User: The target is a cyclophilin-like domain-containing protein from Sphingomonadaceae, possibly just one domain of it: MMTVEIVSGSRSWTVQMNDGPAARDFLAQLPLTLILKDYGGNEKIADLPHPLTRESAPEAVTPQAGDVAFYAPWGNLAIFYRDGHHSPGLIRLGQLRGDAAKFAGTEPLSVTIRRAERSE
The starting binder is a nanobody: QVQLQESGGGLVQAGGSLRLTCALSERITSRIAMGWFRQPPGKEREFVASLVWNSGWTHYTDSVKGRFTISRDNAENTLYLQMNSLKTEDTAVYYCAANARYLLEDPELYDYWGQGTQVTVSS

Computed backbone of the complex, before any changes:
């Protein structure tokens, strides 16, 4: 499985990506610079520049803390730091390693998202 | 804050059609999800259909797929539910509802509601 790094200043997080078609589409858009904004007290969101495929995706997902997902109806990345509601059109992309609570708070978070470094 | 007003309900024979209209008090300038819910006699309010206003993305409960169509008209600031091939089981009070973002099926998660319009389907 591939990993992705999210960096904000001296802080970083690692995402364990799943092997689905949408996750592969997401990886193809990296690197990205985004401003993650709080929504609903349970997630941080930012629009992606391009939509991800819905190939093989379930119709809906009930997100859990640590989920990194794409919400197809709005075209946004969503990083859950608390459990969310059953959501038609939500597609899981991967899971944060470690404590998702570090994304909590009302302040926007400026991040760079990139694939993990490789020798080639 | 958006205010919602339904109209278009009535009495119709099985197999017939009705179009429900939900007028919104404000022009939509942000991303919002809207839905139609119904409350059959003696039952709890249940999800019918939802729509993301800006993208036009739709979601339907299984029992209405192929028979009902949710749509909107930006110019008229109006949400519609076209109800075809009506069955007696479709008899209910129909409600228009709105929330800030997601195509949610749970009525408790919608912030704004209309007053409801009665649809009665006779055999």
Where do they meet?

Advisor: The site spans target strands bearing Y39, E43, D47, Y71 and N76, and loops bearing R54, E59, A72 to W74 and H85 to G89. The nanobody, numbered sequentially along its chain, reaches D47 and W74 with CDR1, the region around P73 with CDR2, and Y39, E43, Y71 and H85 with CDR3. All structures here, and all verdicts on whether binding rises, falls or holds, are computed rather than measured.

User: Binder N54, in CDR2, only grazes target W74. Could N54D weaken the interaction?

Advisor: Yes, it likely weakens it, so the starting design remains the running best. The candidate cannot be placed reliably on the target, which leaves the cause unclear.

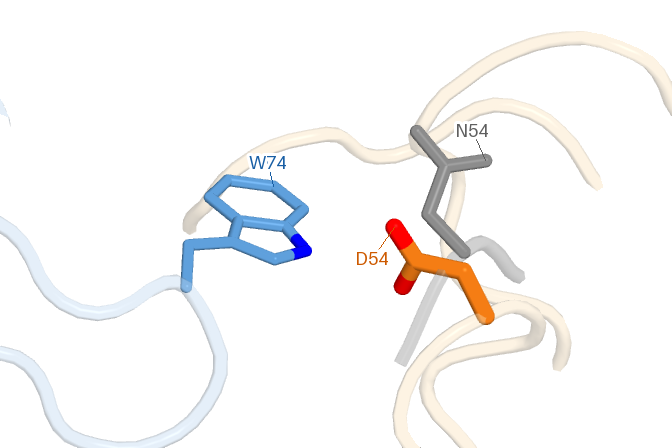
N54D near target W74, with the old side chain gray, the new one orange and target residues blue. Only one of the repeated predictions is pictured each time, with dashes for its possible hydrogen bonds; the text follows the consensus of the predictions, so the two can differ.

User: In CDR3, L103 hydrogen-bonds through its backbone to target Y71, L104 brushes target H85, H86 and S87, and E105 brushes H86 and P88. Are L103M, L104F and E105I together likely to make the binder stickier?

Advisor: Yes, likely stickier, and this becomes the running best. M103 keeps the backbone bond and reaches target P88, F104 rests against H85, and I105 against H86 and P88. Nonpolar side chains probably fit these rings more snugly, though no single change can take the credit.

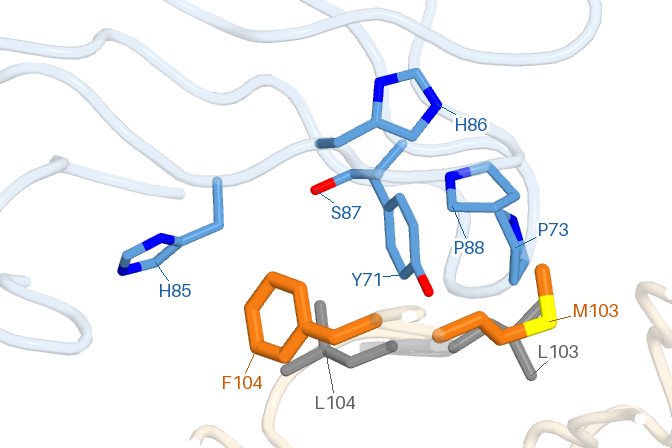
L103M and L104F with target Y71, P73 and H85 to P88.

User: R31, in CDR1, forms a salt bridge with target D47 and lies against W74. How does R31E alter the interaction?

Advisor: The predicted interaction is greatly diminished. E31 still touches W74 but puts a negative charge beside D47, plausibly turning attraction into repulsion. Binder R101 also loses its salt bridge to target E43.

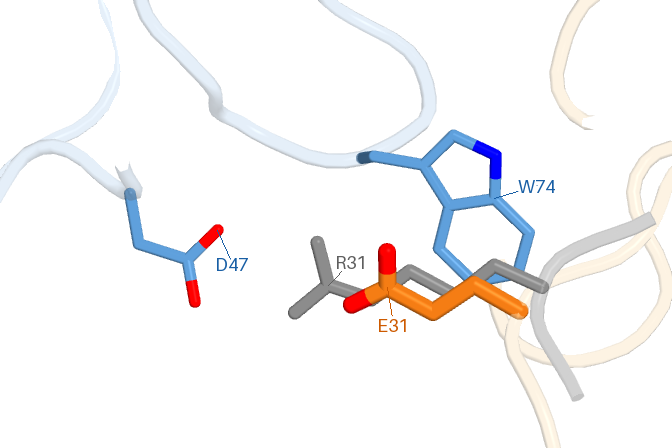
R31E with target D47 and W74.

User: Besides R31 at target D47 and W74, CDR3's R101 contacts target Y39, G40, N42 and E43, and M103 contacts Y71 and P88. Were the binder to carry R31N, R101P and M103L, how would it fare?

Advisor: Likely far worse than the running best. No dependable arrangement of the complex emerges. Proline could constrain CDR3, but this candidate cannot separate the effects of the changes.

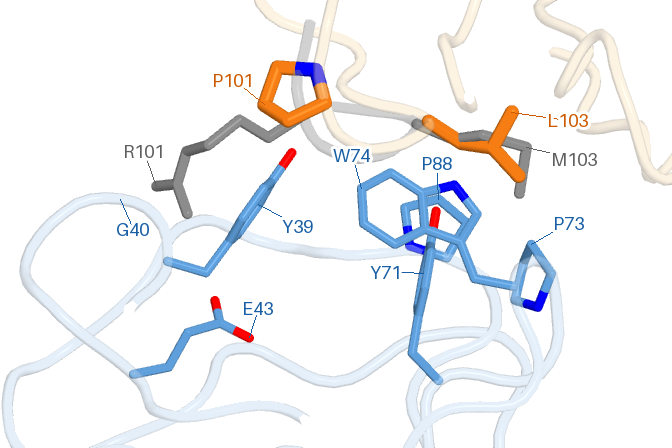
R101P and M103L with target Y39, E43, Y71, W74 and P88.

User: L109, in CDR3, leans on target H85. Is binding diminished in the L109N variant?

Advisor: Yes, it is predicted to be diminished. N109 still meets H85, while binder R101 loses its links to target G40, N42 and E43. A polar amide may cover the histidine ring less well than leucine does.

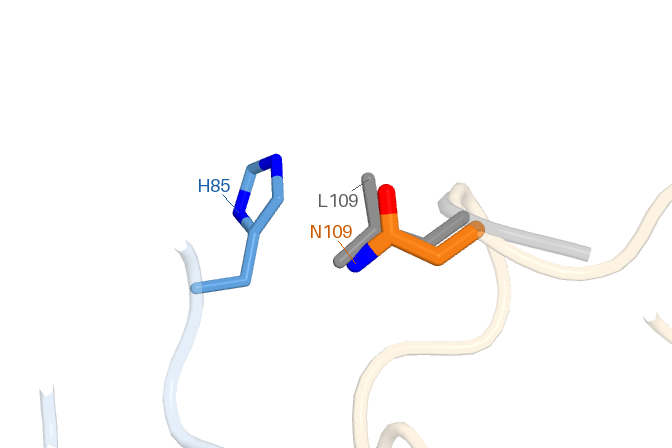
L109N beside target H85.

User: Binder R101 touches target Y39 and G40, hydrogen-bonds to N42 and pairs with E43. Could R101W weaken the interaction?

Advisor: Unlikely; it should stay similar, and the running best keeps R101. W101 lies among target Y39, I45, Y71, W74 and N76, with a hydrogen bond to N76 and a backbone bond to W74. These contacts may simply offset the lost salt bridge.

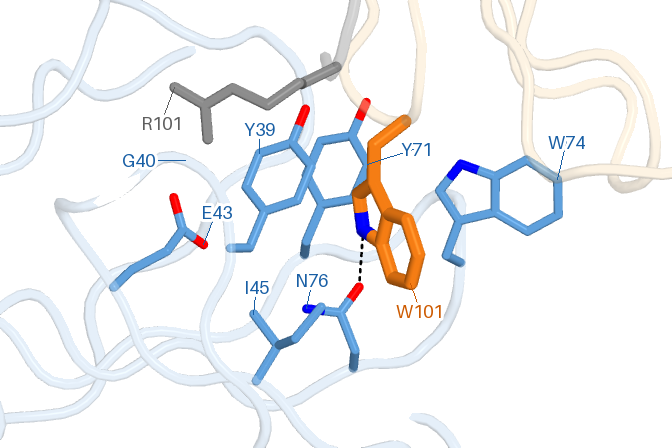
R101W with target Y39, E43, I45, Y71, W74 and N76.

User: W57, in CDR2, sits against target R54, A72 and P73. Is W57F likely to make the binder stickier?

Advisor: Yes, likely stickier, so F57 joins the running best. It touches the same target residues. The smaller ring may fit more comfortably, but the contacts alone do not explain the gain.

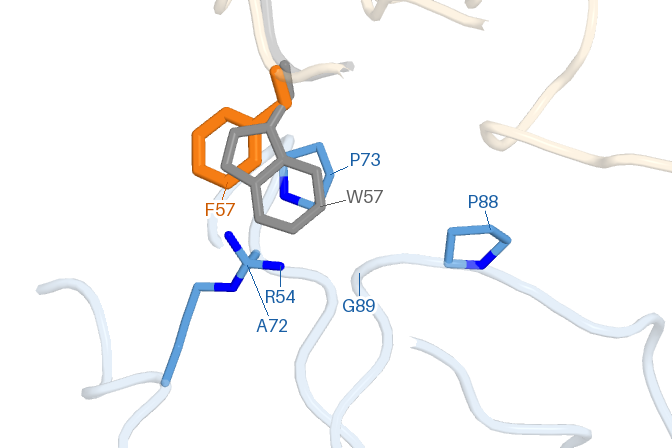
W57F with target R54, A72, P73, P88 and G89.

User: With F57 now against target R54, A72 and P73, how does F57L alter the interaction?

Advisor: The modelled interaction is sharply diminished. L57 keeps A72 and P73 but loses target R54, and binder R101 loses its salt bridge. A flat aromatic face probably suits the arginine and proline here better than a branched chain.

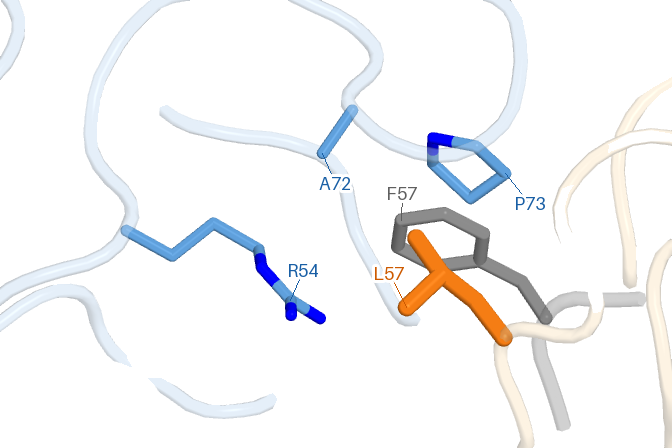
F57L with target R54, A72 and P73.

User: Y102, in CDR3, touches target Y39, E43, Y71 and S87 and hydrogen-bonds to E43. How would a binder carrying Y102T fare?

Advisor: Likely worse than the running best. T102 retains only Y71. Threonine has a hydroxyl too, but is presumably too short to bring it to E43 or fill the space the ring occupied.

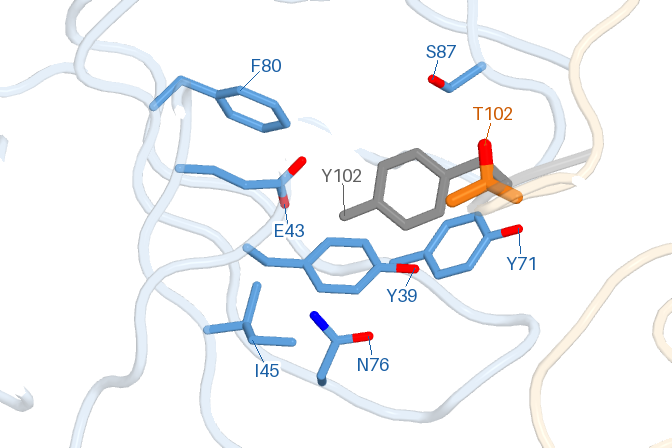
Y102T with target Y39, E43, Y71 and S87.

User: Back at binder L109, which rests on target H85, is binding diminished with L109S?

Advisor: Yes, heavily, according to the prediction. S109 scarcely reaches H85, and binder Y102 loses target S87. Together with L109N, this suggests the position needs nonpolar bulk.

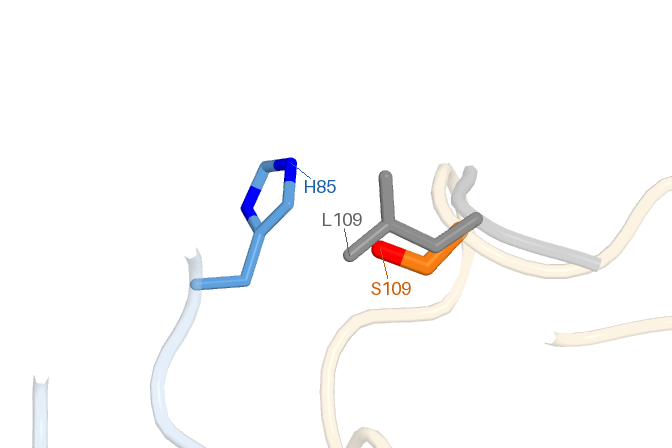
L109S beside target H85.

User: Binder F57 contacts target R54, A72 and P73; M103 contacts Y71, P73 and P88; and L109 contacts H85. Could F57Y, M103L and L109E together weaken the interaction?

Advisor: Yes, they likely weaken it greatly. Y57 hydrogen-bonds to the backbone of target G89 but leaves A72. L103 moves to H85 and loses the Y71 backbone bond, while E109 leaves H85 to hydrogen-bond with Y39. CDR3 seems to sit differently, though the blame cannot be assigned to one change.

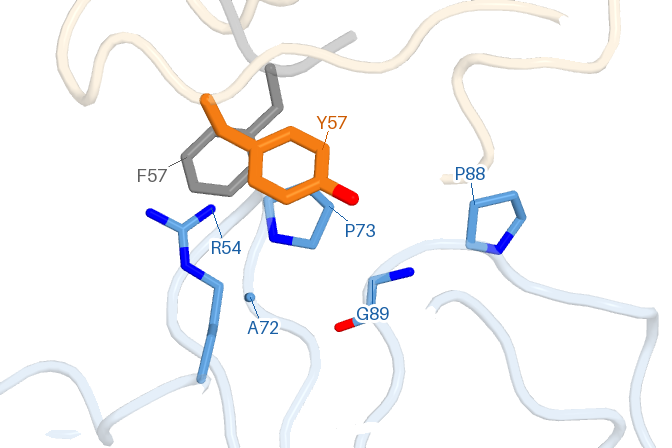
F57Y with target R54, A72, P73, P88 and G89.

User: Binder R31 pairs with target D47, touches W74 and bonds to it through the backbone. Is R31N alone likely to make the binder stickier?

Advisor: No, binding is likely unchanged, and R31 stays. N31 gives up the salt bridge but keeps the W74 contacts and hydrogen-bonds to the backbone of target P73. The bridge thus looks replaceable, and the penalty for R31E probably owes more to repulsion.

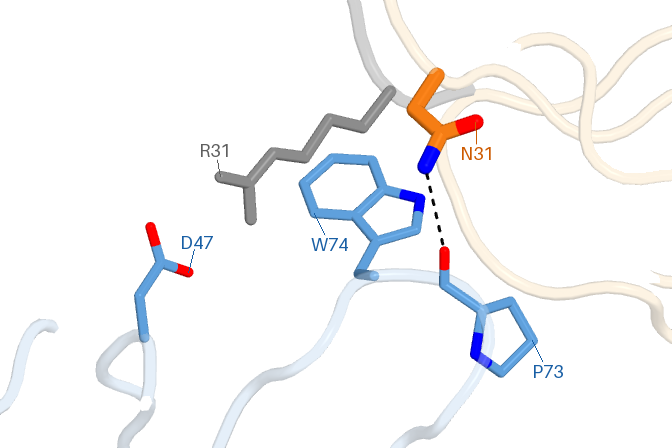
R31N with target D47, P73 and W74.

User: Binder R101 now has a backbone bond to target Y39, contact with Y39 and G40, and a salt bridge to E43. How does R101P alone alter the interaction?

Advisor: The interaction is predicted to be diminished. P101 merely touches Y39, and neighboring binder Y102 loses its packing against target Y39 and E43. Proline has no backbone NH to donate and restricts the loop's shape, either of which could matter.

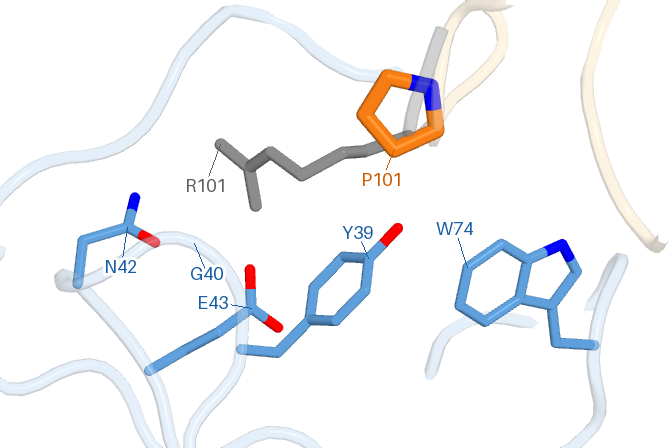
R101P with target Y39, G40, N42, E43 and W74.

User: Binder H59, in CDR2, lies against target E59 and P88. How would a binder carrying H59W fare?

Advisor: Likely far worse than the running best. W59 touches the same residues, while binder R101 loses its backbone bond to target Y39. The larger ring may nudge the binder out of position, but the contacts hardly explain so large a drop.

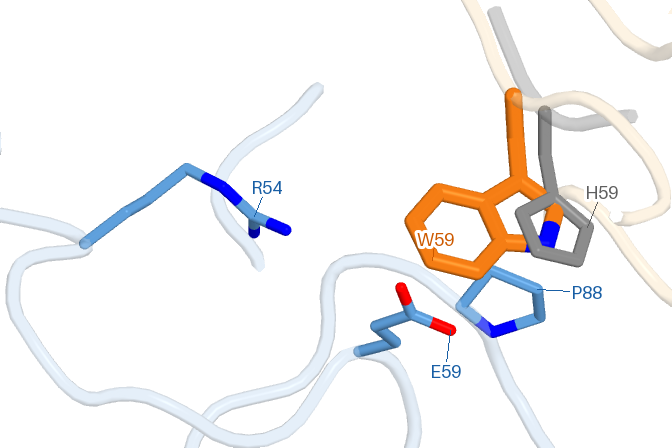
H59W with target R54, E59 and P88.

User: Binder R101 still contacts target Y39 and G40 and pairs with E43. Is binding diminished in the R101D variant?

Advisor: No; it is predicted to be greatly enhanced, making this the running best. D101 touches target Y39 and hydrogen-bonds to it. Binder Y102 gives up S87 but gains W74 and a hydrogen bond to N76, and binder F57 reaches G89. A short polar residue anchored at Y39 may let Y102 seat better, outweighing the lost salt bridge.

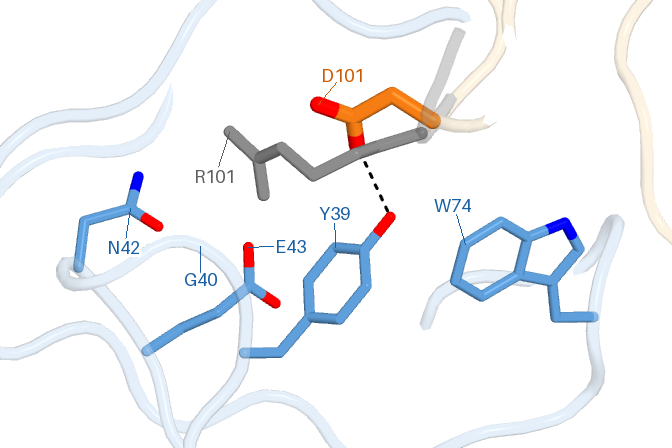
R101D with target Y39, G40, N42, E43 and W74.

User: S55, in CDR2, hydrogen-bonds to the backbone of target P73. Could S55D weaken the interaction?

Advisor: Unlikely; it should stay similar, and S55 is retained. D55 loses the bond but rests against P73, while binder F57 trades target A72 for P88 and binder F104 reaches S87. These small exchanges may balance out.

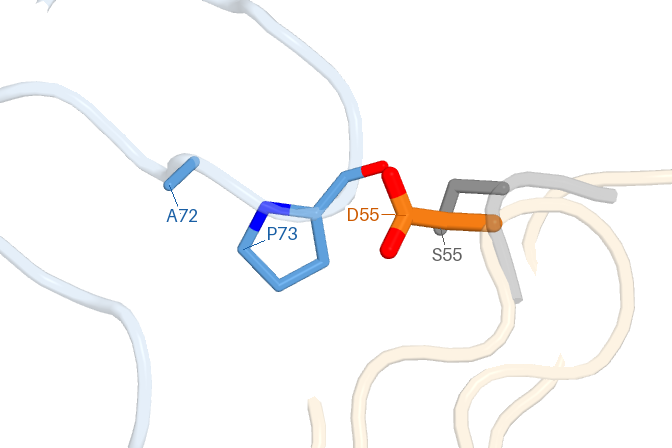
S55D with target A72 and P73.

User: Binder D101 touches and hydrogen-bonds to target Y39. Is D101I likely to make the binder stickier?

Advisor: No, likely much less sticky. I101 nestles against target Y39, Y71 and W74, with backbone bonds to Y71 and W74, but the hydrogen bond to Y39 disappears, as does that between binder Y102 and target N76. As with tryptophan, added nonpolar contact apparently cannot match the polar arrangement aspartate supports.

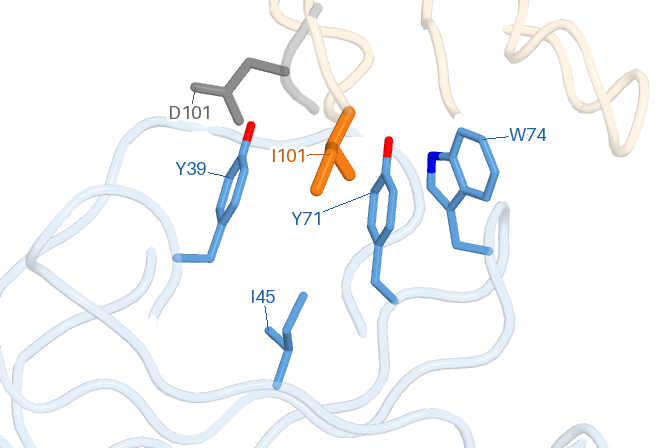
D101I with target Y39, I45, Y71 and W74.

User: Binder Y102 hydrogen-bonds to target E43 and N76 and lies against E43, Y71 and W74. How does Y102F alter the interaction?

Advisor: The predicted interaction is greatly diminished. F102 keeps the ring contacts and adds target Y39, but makes neither hydrogen bond. Since only the hydroxyl is removed, those bonds are probably what is missed.

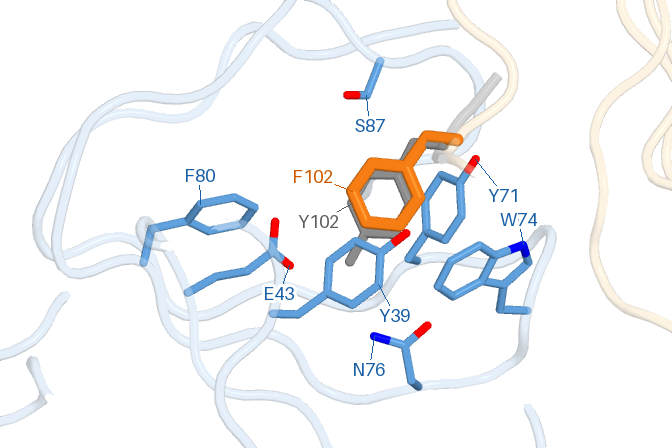
Y102F with target Y39, E43, Y71, W74 and N76.

User: Which design is best overall?

Advisor: The one carrying W57F, R101D, L103M, L104F and E105I, which is predicted to bind far better than the start, with a confidently modelled interface: QVQLQESGGGLVQAGGSLRLTCALSERITSRIAMGWFRQPPGKEREFVASLVWNSGFTHYTDSVKGRFTISRDNAENTLYLQMNSLKTEDTAVYYCAANADYMFIDPELYDYWGQGTQVTVSS

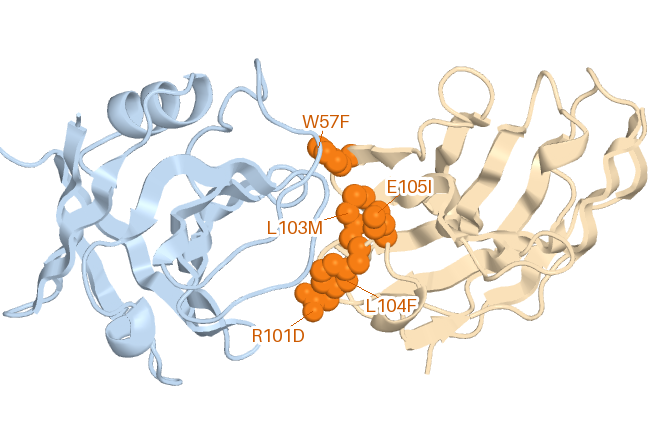
The final complex, with the target pale blue, the binder pale orange and side chains that differ from the start as orange spheres.

User: What does this target want from a binder?

Advisor: The predictions favor a polar center in CDR3: aspartate at binder position 101, bonded to target Y39, and tyrosine at 102, with its ring against Y71 and W74 and its hydroxyl reaching E43 and N76. Around it they favor nonpolar cover for the target's H85 to P88 loop, from L109 and from M103, F104 and I105, a trio supported only as a group.

In CDR2, they favor phenylalanine at 57 against target R54, A72 and P73, and histidine over tryptophan at 59. There is more latitude at binder 55, which accepts serine or aspartate, and at 31, where arginine or asparagine can lie against target W74.

They argue against glutamate at binder 31 beside target D47, aspartate at 54, leucine at 57, proline or isoleucine at 101, losing either the ring or the hydroxyl at 102, and small polar residues at 109.